Scientist: How does a nanobody grip a site where greasy side chains sit among charges of both signs? That is the problem posed by the strands and neighbouring helix of our target, IbpA, an HSP20-family chaperone from Brevibacterium.

The target sequence is: MKETTRDSDVSRLQDLIDHSHLKSIDYYEVSARRFESESPAGESGNVSIDLAVRSDESEFGIRLTGTADFPQGQATVSVAGEYEAEDGFVVHERTVRHFANEVGVMTVLPYLREGVATITAKVFGSPVHLPIIPRGEITIDLEDPDSRESD

The starting nanobody is: DVQLVESGGGLVQPGGSLRLSCAASGRTFSDLEMGWFRQAPGKEREFVVAINRKGRTEDAVSLEGRFTISRDNAKNTVYLQINSLRPEDTAVYYCASDTRSGRWMSLTHSGYDYWGQGTLVTVSS

Colleague: Nothing here is assayed; all structures and effects on binding are a model's predictions. Numbering is sequential along each chain, with no antibody scheme. The binder's CDR3 loop pairs backbones with target Leu51 and Val53, while CDR2 reaches the helix at target Glu93 and Arg97. Each round is compared with the parent sequence, the best design so far.

Scientist: Binder Arg56 forms salt bridges with target Asp56 and Glu93. Does leucine in place of Arg56 enhance predicted binding?

Colleague: No, predicted binding is essentially unaltered, and the parent stays. Leucine rests against target Glu93, so those bridges seem dispensable here.

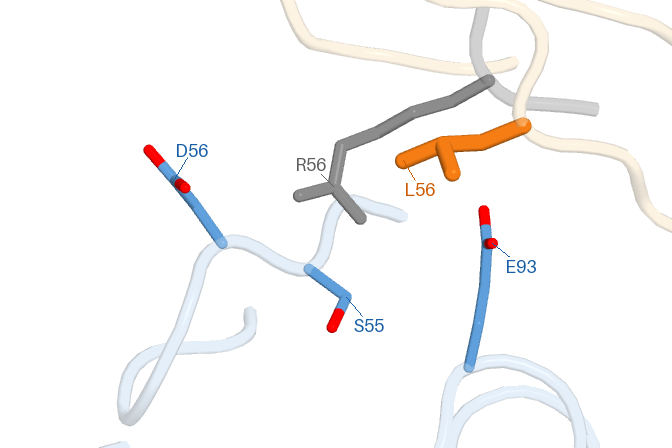
Leucine in place of binder Arg56, with the old side chain gray, the new one orange, and target Ser55, Asp56 and Glu93 blue. Only one of the repeated predictions is pictured each time, with dashes for its possible hydrogen bonds; the discussion ignores those that don't recur across predictions.

Scientist: Binder Arg100 has no steady partner, Ser106 hydrogen-bonds to target Asp50, and Leu107 pairs backbones with target Leu51 while touching Val53 and Arg97. How would leucine in place of Arg100, proline in place of Ser106 and lysine in place of Leu107 change engagement?

Colleague: They greatly weaken predicted engagement and are dropped. No reliable pose emerges. Proline may distort the paired strand, or lysine may bury a charge, but neither is tested alone.

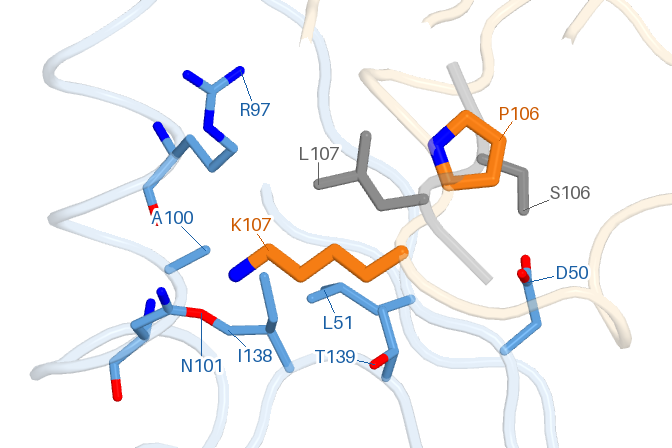
Proline and lysine in place of binder Ser106 and Leu107, overlaid on the parent's pose near target Asp50, Leu51 and Arg97.

Scientist: Does glutamate in place of Ser106, the partner of target Asp50, tighten or loosen the modelled complex?

Colleague: It loosens the modelled complex severely, leaving no dependable pose, so serine stays. Putting one carboxylate beside another probably turns a hydrogen bond into repulsion.

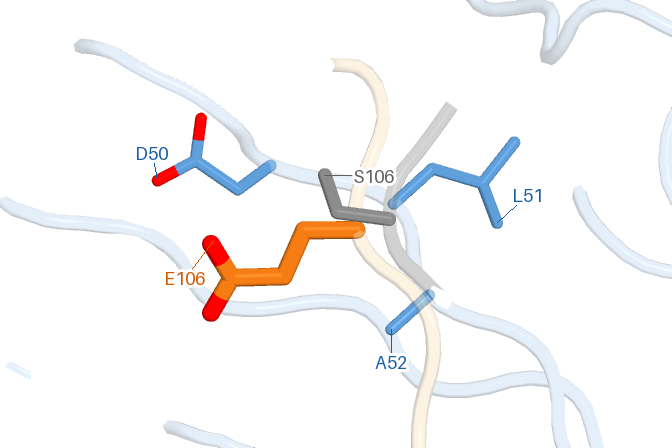
Glutamate in place of binder Ser106, beside target Asp50, Leu51 and Ala52.

Scientist: Binder Trp104 lies across a broad target patch including Tyr28, Ala52, Arg54, Ile62, Arg63 and Ala80. Does glutamate in place of Trp104 enhance predicted binding?

Colleague: No, it sharply reduces predicted binding, and tryptophan stays. The model cannot place the variant with confidence. Despite the nearby arginines, a small acid presumably cannot replace the ring's broad packing surface.

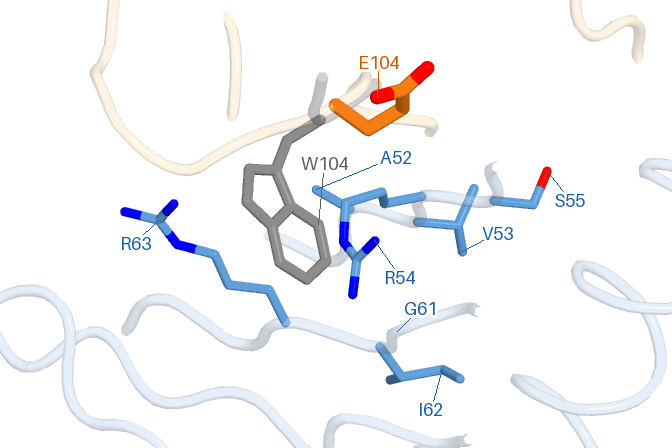
Glutamate in place of binder Trp104, overlaid on the parent's pose near target Ala52, Arg54 and Arg63.

Scientist: Binder Arg103 bridges to target Asp56 and lies against target Arg54. How would aspartate in place of Arg103 change engagement?

Colleague: It greatly strengthens predicted engagement and enters the parent sequence. Aspartate only grazes target Val53 and Arg54, while binder Thr108 gains packing against target Asp50. The likely benefit is relief from having two positive charges side by side.

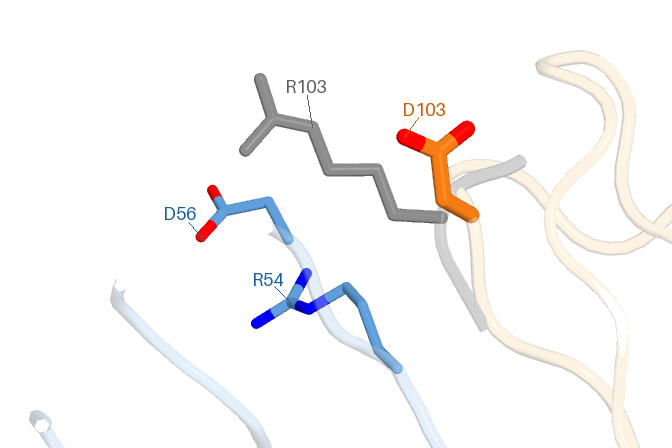
Aspartate in place of binder Arg103, with target Arg54 and Asp56.

Scientist: In this new parent, Ser106 still bonds to target Asp50. Does glutamate in place of Ser106 now tighten or loosen the modelled complex?

Colleague: It loosens the modelled complex and is set aside. This time there is a pose, with glutamate close to target Asp50, which supports the repulsion idea. Binder Ser110 gains a hydrogen bond to that aspartate, but binder Arg100 loses the salt bridge it makes there in the new parent.

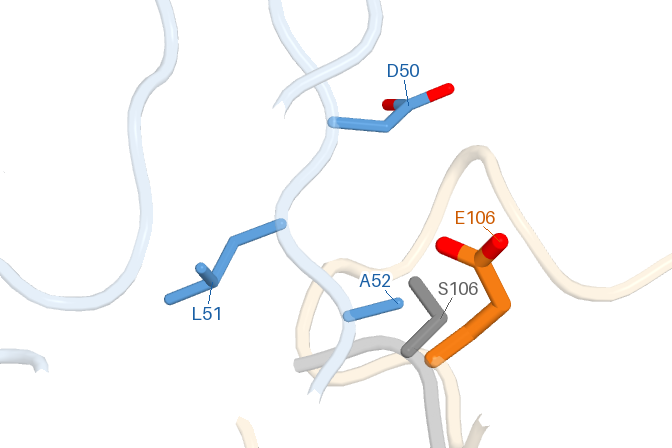
Glutamate in place of binder Ser106, near target Asp50, Leu51 and Ala52.

Scientist: Binder Arg56 now bonds to target Ser55 and touches Glu93. Binder Ser110 brushes target Ile49, Asp50 and Asp141, and binder Gly111 skims that same Asp50. Do isoleucine in place of Arg56, arginine in place of Ser110 and alanine in place of Gly111 enhance predicted binding?

Colleague: No, they reduce predicted binding, so none is kept. Isoleucine retains only target Glu93, arginine bonds to target Ser48 and bridges to Asp141, and alanine has no lasting contact. Binder Arg100 and Ser106 both release target Asp50, which may outweigh the gains.

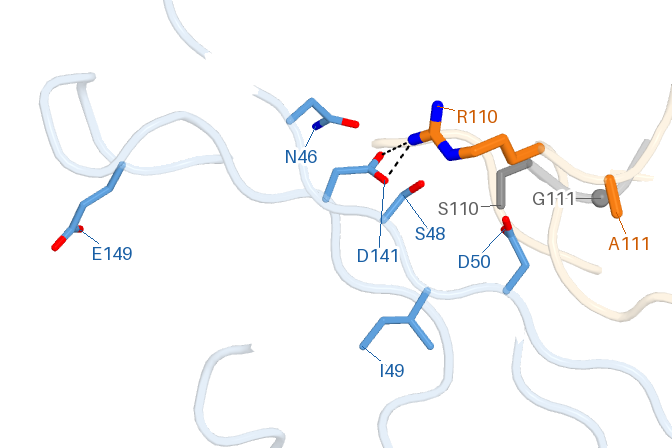
Arginine and alanine in place of binder Ser110 and Gly111, near target Ser48, Asp50 and Asp141.

Scientist: Binder Thr108 hydrogen-bonds to target Asp50 and the Leu51 backbone, and touches Asp141. How would tryptophan in place of Thr108 change engagement?

Colleague: It weakens predicted engagement, so threonine stays. The ring lies against target Ile49, Asp50 and Leu51, but the hydrogen bonds vanish, as does binder Arg100's salt bridge. Bulk seems a poor substitute for a well-placed hydroxyl.

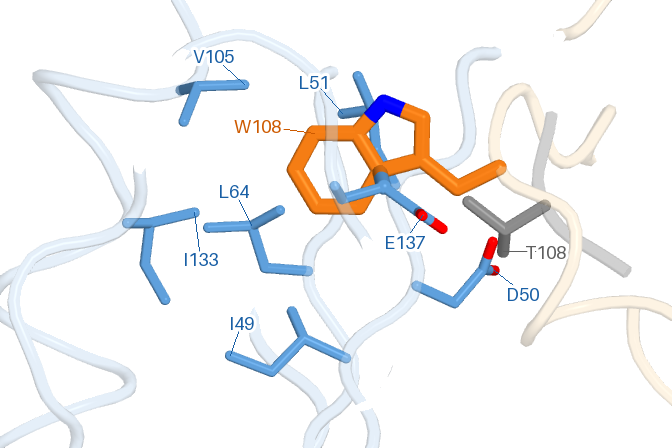
Tryptophan in place of binder Thr108, with target Ile49, Asp50 and Leu51.

Scientist: Binder His109 hydrogen-bonds to target Asp141. Does tyrosine in place of His109 tighten or loosen the modelled complex?

Colleague: Neither; the modelled complex holds about as well, and the parent stands. Tyrosine leans on target Pro145 instead, perhaps an even trade.

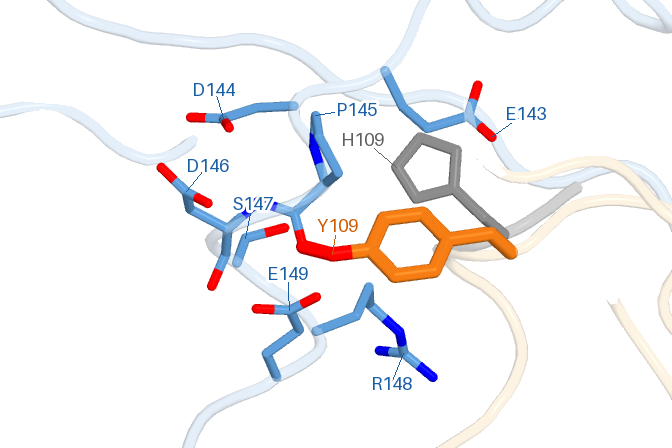
Tyrosine in place of binder His109, near target Glu143, Asp144 and Pro145.

Scientist: Binder Thr57 just reaches target Glu93, and binder His109 holds target Asp141. Do histidine in place of Thr57 and arginine in place of His109 enhance predicted binding?

Colleague: No, predicted binding is about the same, and neither is kept. Histidine bonds to target Glu93, while arginine only skims target Asp141 and Glu143. The gain and loss may cancel.

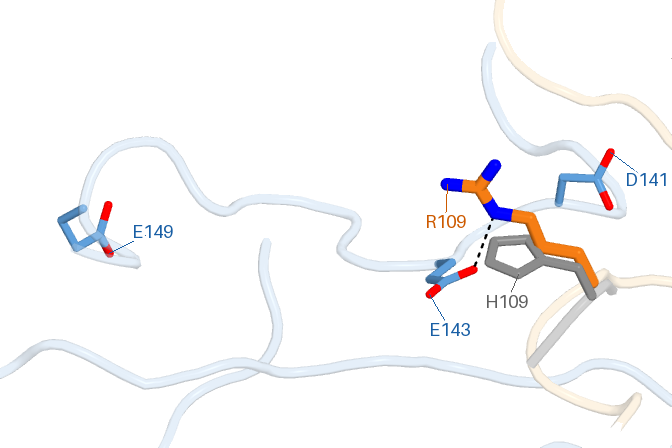
Arginine in place of binder His109, with target Asp141, Glu143 and Glu149.

Scientist: Binder Glu58 touches target Val53 and Arg97, binder Ser101 has no steady partner, and binder Met105 pairs backbones with target Val53. How would glutamine in place of Glu58, arginine in place of Ser101 and isoleucine in place of Met105 change engagement?

Colleague: They strengthen predicted engagement, and all join the parent sequence. Glutamine bonds to the backbone of target Glu93, and isoleucine preserves the strand pairing. Arginine sits near the like-charged target Arg63, and binder Arg100 loses its bridge. Removing an acid near target Glu93 may help, but no swap can claim sole credit.

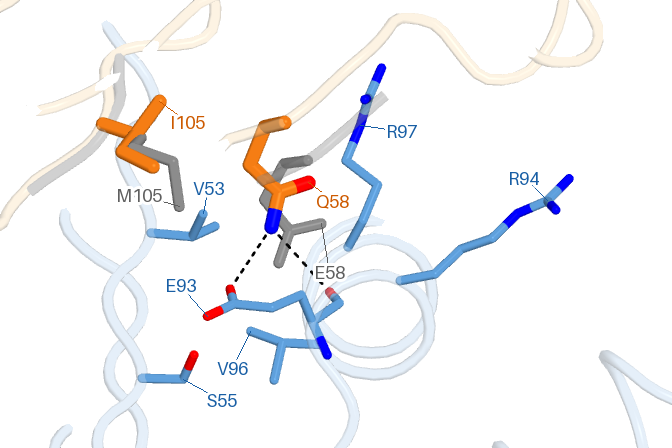
Glutamine and isoleucine in place of binder Glu58 and Met105, with target Val53, Glu93 and Arg97.

Scientist: Binder Asp59 bonds through its backbone to target Arg97, binder Arg101 neighbours target Arg63, and binder Trp104 covers its patch. Do glutamate in place of Asp59, aspartate in place of Arg101 and glutamine in place of Trp104 tighten or loosen the modelled complex?

Colleague: They loosen the modelled complex drastically and are discarded. No trustworthy pose remains. Losing the ring is the likeliest cause, given the earlier result with glutamate there, though the other swaps may contribute.

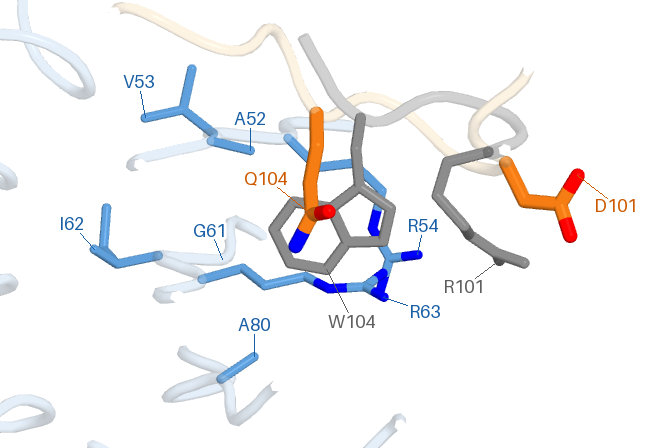
Aspartate and glutamine in place of binder Arg101 and Trp104, overlaid on the parent's pose near target Arg54, Arg63 and Ala80.

Scientist: Binder Asp103 touches target Arg54, while binder Ser106 and Ser110 bond to target Asp50 and the Ile49 backbone, respectively. Do glutamate in place of Asp103, tryptophan in place of Ser106 and methionine in place of Ser110 enhance predicted binding?

Colleague: No, predicted binding hardly moves, and the parent stays. The pose shifts: glutamate still touches target Arg54, methionine makes only glancing contact, and tryptophan spreads over target Asp50, Leu51, Ala52, Arg63 and Thr65. That packing may repay the lost hydrogen bonds.

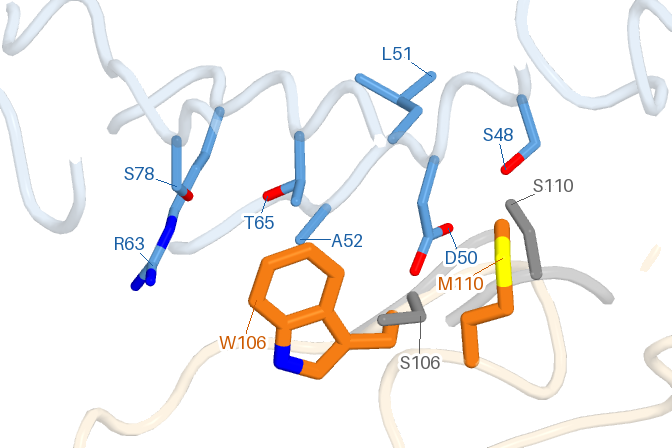
Tryptophan and methionine in place of binder Ser106 and Ser110, near target Ser48, Asp50, Arg63 and Thr65.

Scientist: Binder Thr99 has no lasting target contact. How would valine in place of Thr99 change engagement?

Colleague: It leaves predicted engagement much the same and is not kept. Valine finds no partner either, which probably explains the indifference.

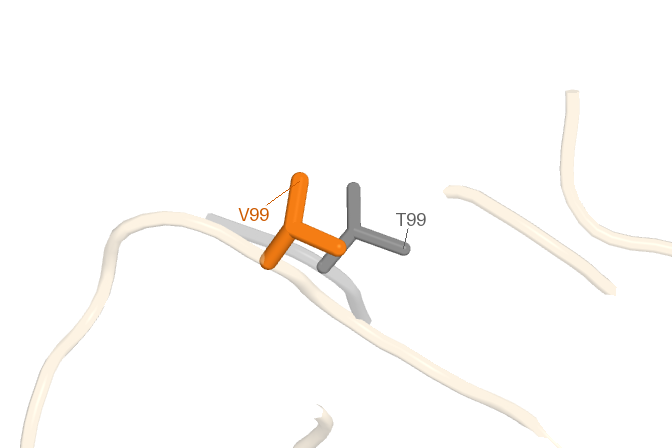
Valine in place of binder Thr99, with no target residue near enough to draw.

Scientist: Binder Gly102 lacks a steady partner, and binder Ser110 bonds to the backbone of target Ile49. Do proline in place of Gly102 and arginine in place of Ser110 tighten or loosen the modelled complex?

Colleague: They tighten the modelled complex, and both enter the parent sequence. Arginine rests on target Ser48 and bridges to Asp141. Proline makes no steady contact but may stiffen the loop. Binder Lys54 and Asp59 gain bridges to target Asp56 and Arg97, respectively, although binder Val61 and Leu107 lose some packing. The same arginine appears in an earlier, poorer combination, so its value may depend on the accompanying swaps.

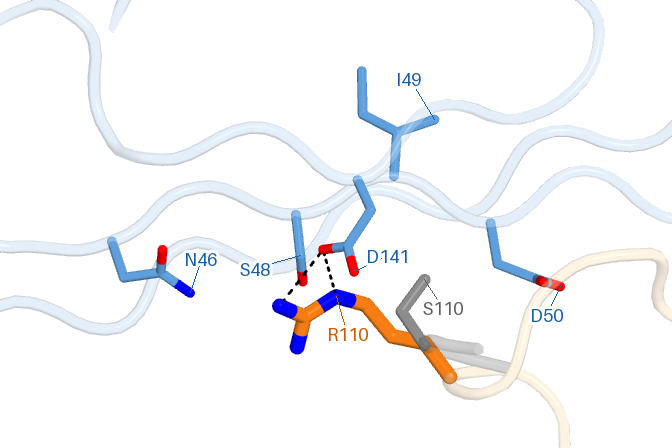
Arginine in place of binder Ser110, with target Ser48, Ile49 and Asp141.

Scientist: Binder Leu107 pairs backbones with target Leu51 and now nestles against it and Ile138, while binder His109 bonds to target Asp141. Do serine in place of Leu107 and phenylalanine in place of His109 enhance predicted binding?

Colleague: No, they greatly reduce predicted binding and are dropped. The model finds no convincing pose. Since binder position 109 tolerates tyrosine, losing leucine's hydrophobic packing is the stronger suspect.

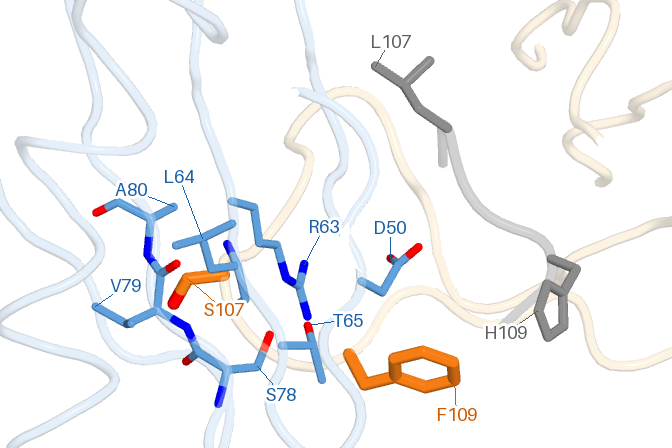
Serine and phenylalanine in place of binder Leu107 and His109, overlaid on the parent's pose with target Asp50, Arg63 and Thr65.

Scientist: Binder Thr57 now bonds through its backbone to target Glu93. How would isoleucine in place of Thr57 change engagement?

Colleague: It leaves predicted engagement about level, so threonine stays. The bond persists, presumably because it needs no particular side chain.

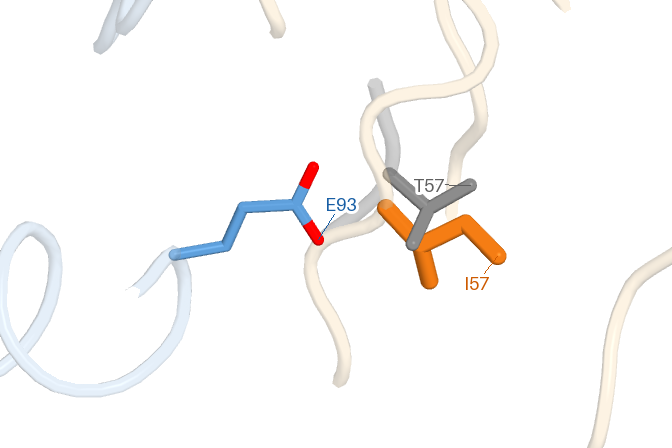
Isoleucine in place of binder Thr57, beside target Glu93.

Scientist: Which design comes out best overall?

Colleague: The one carrying Gln58, Arg101, Pro102, Asp103, Ile105 and Arg110. It is predicted to bind far better than the start, with a confidently modelled interface.

Its sequence is: DVQLVESGGGLVQPGGSLRLSCAASGRTFSDLEMGWFRQAPGKEREFVVAINRKGRTQDAVSLEGRFTISRDNAKNTVYLQINSLRPEDTAVYYCASDTRRPDWISLTHRGYDYWGQGTLVTVSS

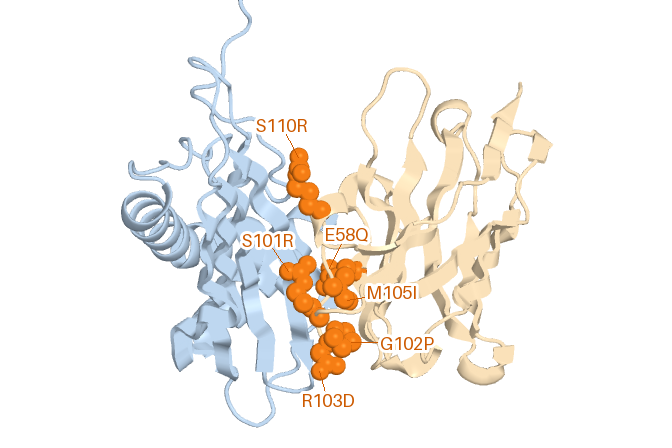
The whole final complex, with the target pale blue, the binder pale orange and side chains that differ from the start as orange spheres.

Scientist: So what does this target want from a binder?

Colleague: The predictions favor a CDR3 whose backbone at 105 and 107 pairs with target Val53 and Leu51, supported by a large aromatic at binder position 104 and probably a hydrophobic side chain at 107. Small hydroxyls at 106 and 108 suit target Asp50, and an acid at 103 suits target Arg54. Within combinations, they also favor neutral glutamine at 58 by the helix, and proline at 102 with arginine at 110 reaching target Asp141. Binder positions 56, 57, 99 and 109 look more forgiving.

They disfavor arginine at binder position 103, glutamate at 106, tryptophan at 108 and polar replacements for Trp104 or, less certainly, Leu107.